The site on this DUF1934 domain-containing protein from Fusobacterium posed a problem of mixed chemistry. Its strands and loops set aliphatic side chains and tyrosines among charged and polar groups, so a binder had to cover greasy patches without stranding their polar neighbours.

Target sequence: MKVLLKLKTLENQQSLIEKEIKALKKIDGNQIEYIYIDELGRNIIKLFEDSVIIERVGNTKTSLILKKNLETKFRYINQYLNVELSLFTRKLEIHPKGFVTEYTIYQGKEEINKIFISIEEI

Starting minibinder, 64 residues: MRSVLDPAEAEVVVARRYRDVMERARASGLEDDPAVRRFRRRQLRALIEYNYLGRRAEVLRALQ

All structures and binding effects were computed, and none was measured. Each mutant was made from the best design so far, called the reference, and every replacement was in the binder.

The first mutant was A15P+Y52Q. In helix 1, A15 had rested on target Y80 and L81; in helix 2, Y52 had touched target L64 and hydrogen-bonded to T62. The predicted classification was affinity-reducing. No reliable pose emerged, possibly because proline disturbed the helix or glutamine gave up hydrophobic packing.

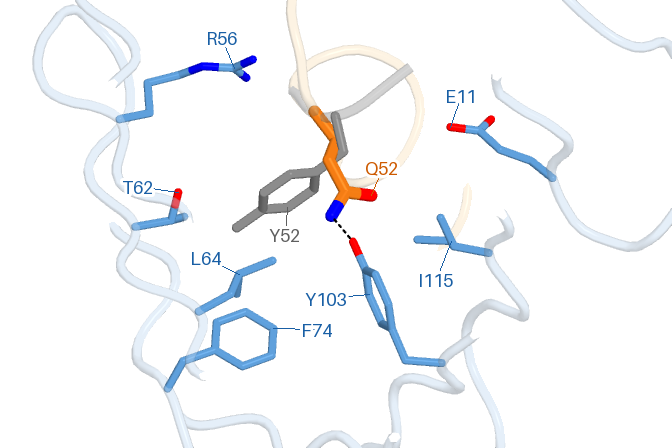
Y52Q near target T62 and L64, with the old side chain gray, the new one orange and target residues blue. Dashes in these pictures mark polar contacts in a single prediction; the text follows the consensus of the predictions, so the two can differ.

E11P+Y18F+L47Y changed a glutamate hydrogen-bonded to target T60 and Y76, a tyrosine on target L81 and a leucine on target Y76. This made for a far worse predicted binder. Its placement was uncertain; a helical proline and crowding at position 47 were both plausible causes.

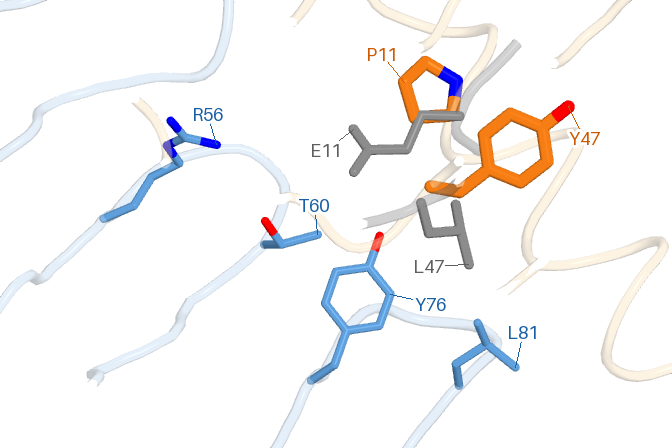
L47Y and E11P near target T60, Y76 and L81.

I48V+L53V shortened two helix 2 residues, the first lying on target I105, I112 and N113, the second on target T9, E11 and I115. The modelled complex stayed about as strong as before. The valines kept only target I105 and T9, respectively, but new polar contacts with target E11 and N12 may have compensated.

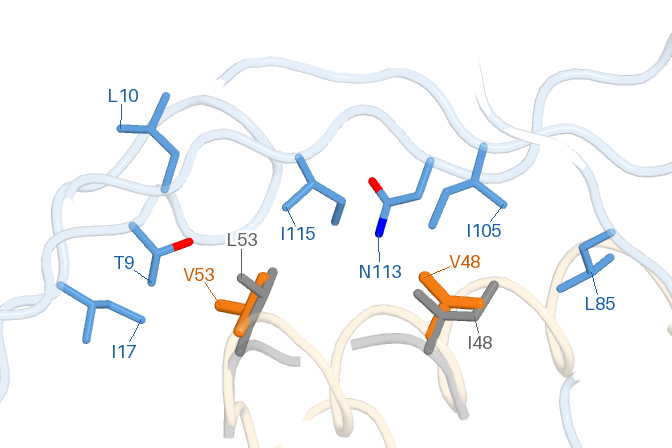
L53V and I48V near target T9, I105 and I115.

R16V+R56K replaced one arginine lying on target Y80 and another, in helix 3, paired with target E39. With these replacements, the complex was expected to be about as stable as before. Valine preserved the packing and lysine the salt bridge, suggesting that neither contact required arginine.

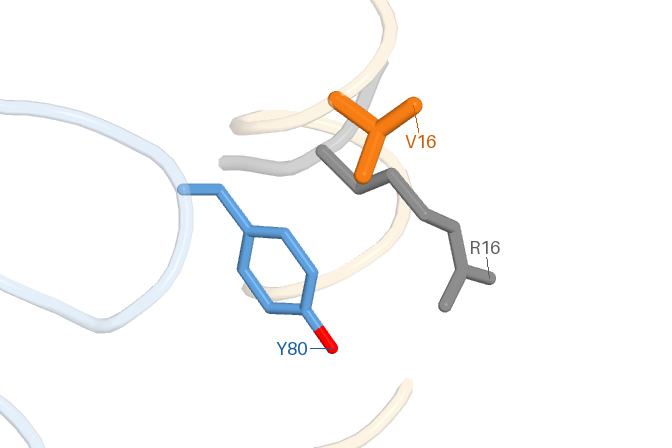
R16V beside target Y80.

R37E+L44N altered helix 2 at a salt bridge to target E110 and a contact with target Q107 and I112. Afterwards, predicted affinity was lower, and no dependable binding mode was found. Charge repulsion or the loss of a hydrophobic side chain could have been responsible.

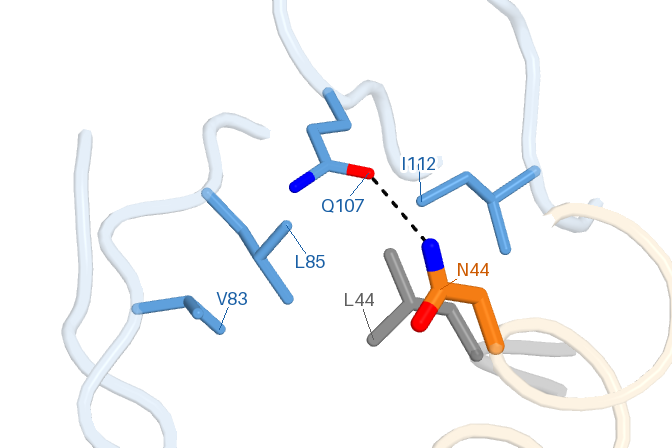
L44N near target Q107 and I112.

R41P+N51Q also fell in helix 2, where R41 had paired with target E110 and touched I112, and N51 had hydrogen-bonded to target R56 and Y76. Computed affinity turned out far lower. The pose was unresolved, and although a mid-helix proline was the obvious suspect, glutamine could not be cleared.

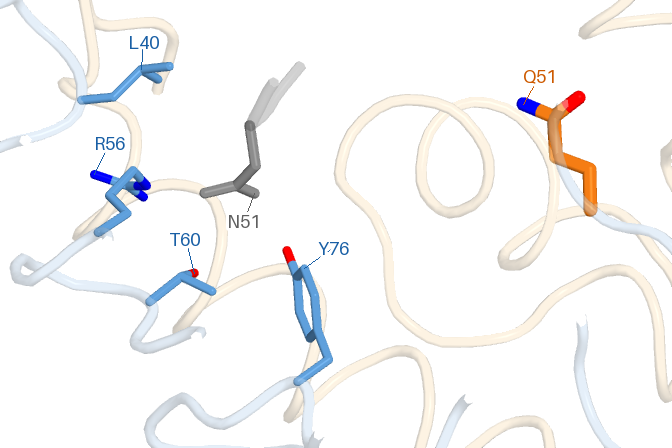
N51Q near target R56, T60 and Y76, with the mutant laid onto the earlier design's pose.

A15T+E49V changed the alanine on target Y80 and L81 and a helix 2 glutamate close to the like charge of target E11. The prediction was roughly affinity-neutral. T15 hydrogen-bonded to target N78 and V49 touched target E11, but these apparently favorable changes brought no clear gain.

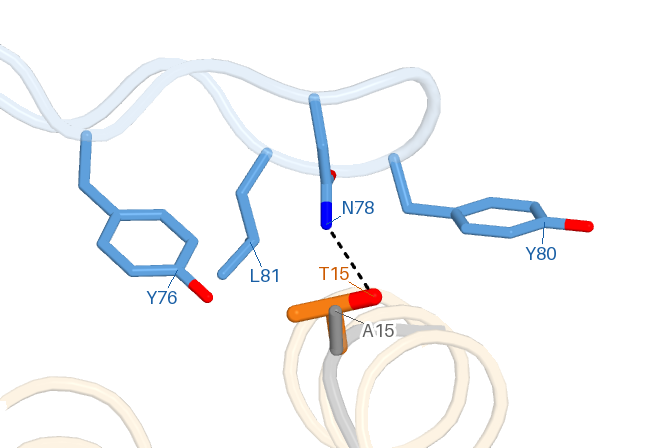
A15T near target N78, Y80 and L81.

A15Q+N51W enlarged the same alanine and the asparagine that bridged target R56 and Y76. Against the target, this made for a far better predicted binder, which became the reference. W51 lay against target L40, R56, T60 and Y76, hydrogen-bonding to T62 and, through its backbone, to R56. Q15 hydrogen-bonded to target Y76, while binder E11 lost its bonds. The indole probably suited this mixed patch by offering both a broad surface and a hydrogen-bond donor, though glutamine may have shared the credit.

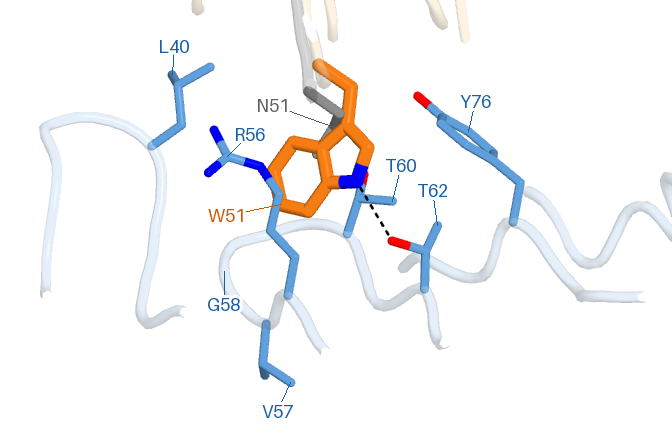
N51W among target L40, R56, T60, T62 and Y76.

R45Q+E49R+W51N replaced an arginine bonded to the backbone of target I112, the glutamate beside target E11 and the new tryptophan. Owing to these replacements, the modelled complex weakened. Q45 kept the backbone bond and R49 formed a salt bridge with target E11, so the lost tryptophan packing seemed the likeliest cause.

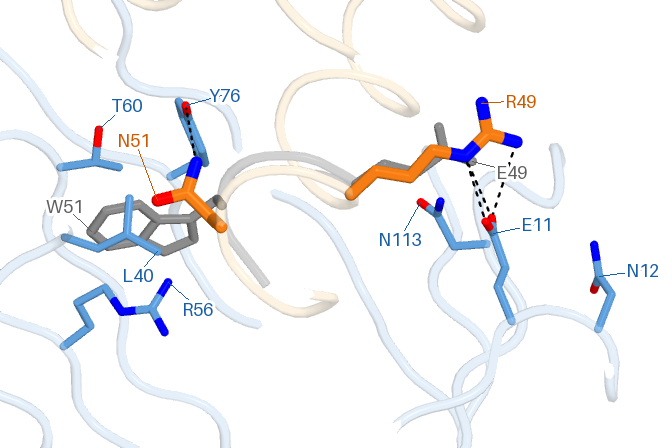
W51N and E49R near target E11, R56 and Y76.

P7A+E49V changed a helix 1 proline with no lasting target contact and, again, the glutamate beside target E11. With both acquired, the complex was expected to be more stable, and this mutant became the reference. V49 still touched target E11, while backbone bonds to target E111 and I112 disappeared. Relief of repulsion or a more regular helix might have helped, but E49V had brought no clear gain alongside A15T.

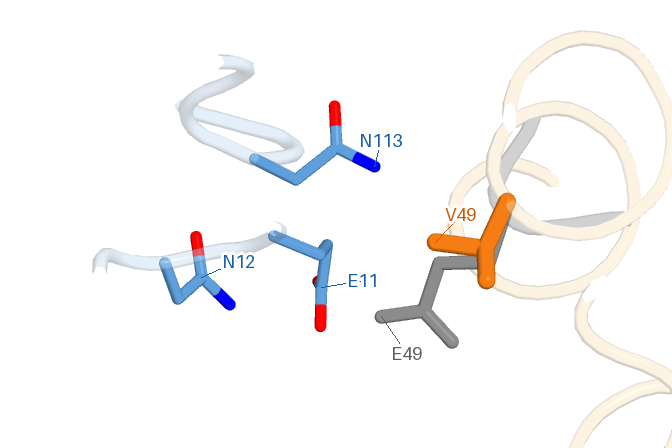
E49V near target E11, N12 and N113.

R41E+L47F reversed a charge paired with target E110 and enlarged the leucine on target Y76. After these replacements, predicted affinity was far lower. The binder could not be placed reliably; repulsion from target E110 and crowding by the new ring were both possible.

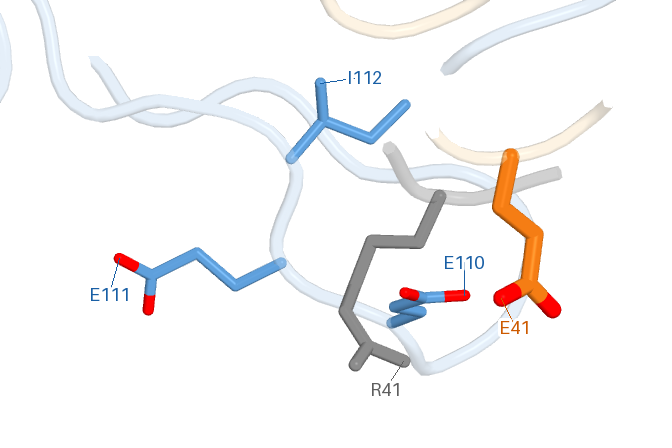
R41E near target E110, E111 and I112.

Y52W+R55P changed the tyrosine on target R56, T62 and L64 and a loop arginine hydrogen-bonded to target T9 and S15. Computed affinity turned out far lower. W52 reached target I54, Y103 and I117, P55 met target E39, and W51 lost target L40, V57 and G58. The larger ring or the stiffened loop may have shifted the binder.

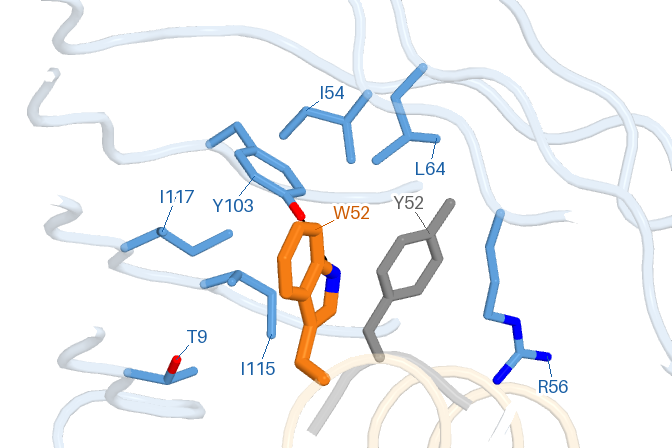
Y52W near target I54, L64, Y103 and I117.

Q15H+Y50W replaced the glutamine bonded to target Y76 and a helix 2 tyrosine on target L40. The predicted classification was strongly affinity-reducing. Both new residues kept those partners, and H15 added a bond to target N78, so local contacts did not explain the drop. Elsewhere, R41 left target E110 and L47 left target Y76, hinting at altered seating.

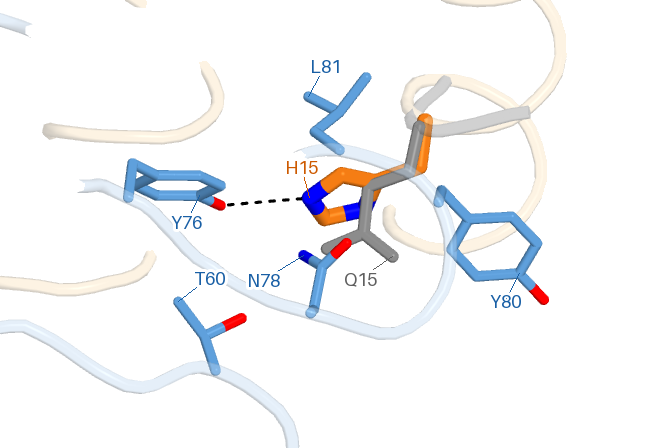
Q15H near target Y76, N78, Y80 and L81.

A35E+V49D+Y52L changed a helix 2 alanine without a regular target partner, the valine on target E11 and the tyrosine on target R56, T62 and L64. Together they made for a better predicted binder, which became the reference. D49 hydrogen-bonded to target N113, L52 kept only target L64, and I48 moved onto target Y76 and L85. The smaller leucine may have let the helix settle, while aspartate found a partner other than the acidic target E11, but no contribution was isolated.

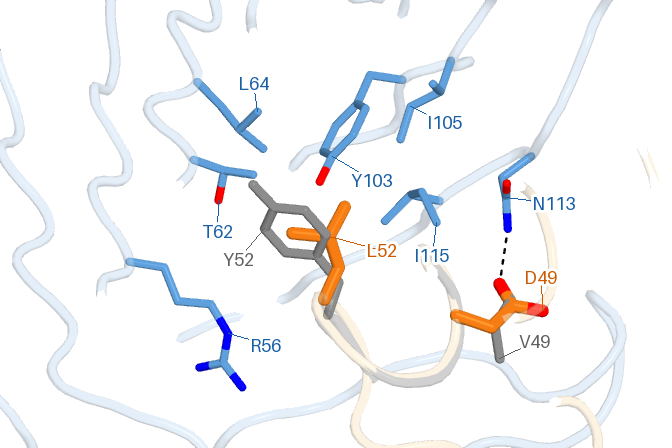
Y52L and V49D near target T62, L64 and N113.

R19V+W51N replaced a helix 1 arginine on target Y80 and the tryptophan, which now spanned target L40, R56, V57, G58, T60, T62 and Y76. Owing to this pair, the modelled complex weakened greatly. V19 still touched target Y80 and added L81, whereas N51 packed only against target T60 and Y76, again pointing to the missing indole.

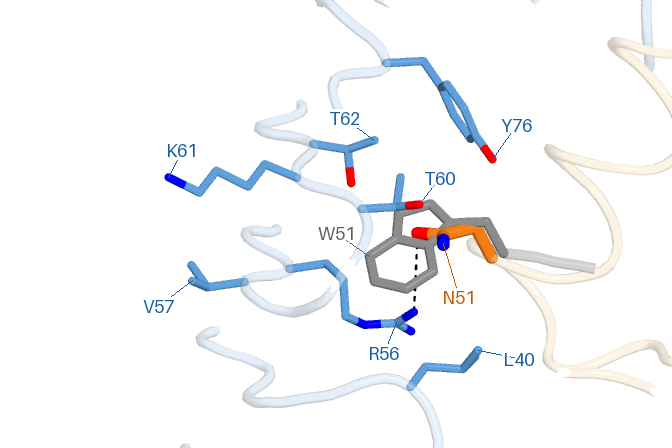
W51N near target L40, R56, T60 and Y76.

D6E+Y50D changed a helix 1 aspartate with no persistent target contact and the tyrosine on target L40. With these replacements, the complex was expected to be far less stable. D50 found no lasting partner, and W51 lost target V57, G58 and its bond to T62. The ring at position 50 may have helped to seat its neighbour.

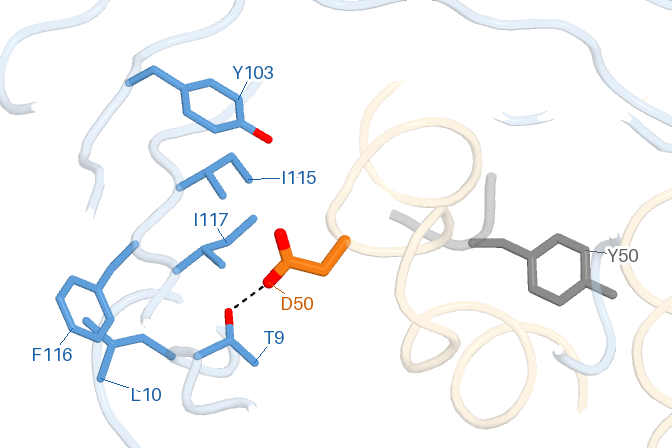
Y50D with target T9, L10, Y103 and I115, the old binder laid onto the new pose.

L47R+W51F+L52R replaced the leucines on target Y76 and L64, along with the tryptophan bonded to target T62. Afterwards, predicted affinity was far lower, with no trustworthy pose. The arginines probably brought charge onto hydrophobic surface, and phenylalanine lacked the indole's reach and donor.

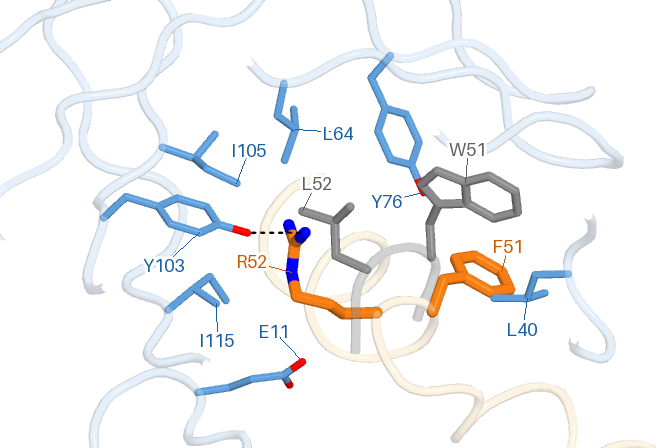
W51F and L52R near target L40, L64 and Y76.

The best design overall carried P7A+A15Q+A35E+E49D+N51W+Y52L. It was predicted to bind far better than the start, with a confidently modelled interface.

Final sequence: MRSVLDAAEAEVVVQRRYRDVMERARASGLEDDPEVRRFRRRQLRALIDYWLLGRRAEVLRALQ

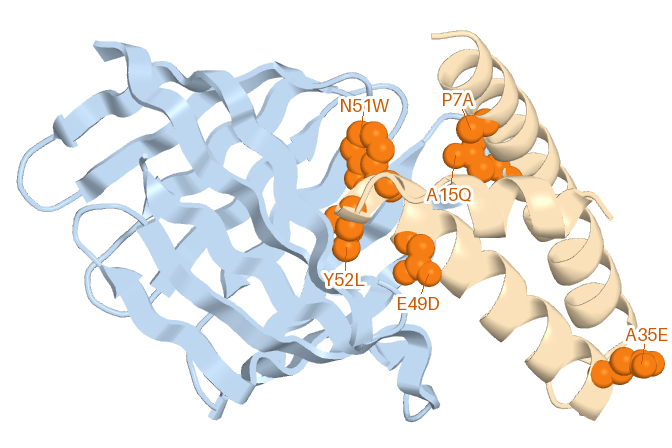
The final complex, with the target pale blue, the binder pale orange and side chains that differ from the start as orange spheres.

The predictions favored an interface centred on helix 2, with tryptophan at 51 lying between target L40 and Y76 and hydrogen-bonding to T62. Around it they favored tyrosine at 50 and aliphatic residues at 44, 47, 48, 52 and 53. In the best design, Q15 bonded to target Y76, its helix 1 neighbours covered target Y80 and L81, and arginines at 40 and 41 faced target E110. Position 49 accepted valine or aspartate, and 16 and 56 tolerated the changes tried. Because replacements always came in groups, these preferences remained inferences. The predictions disfavored mutants that put proline into the interface, acids opposite target E110, charge at 50 or 52, or extra bulk at 47, 50 or 52, as well as every mutant that gave up W51.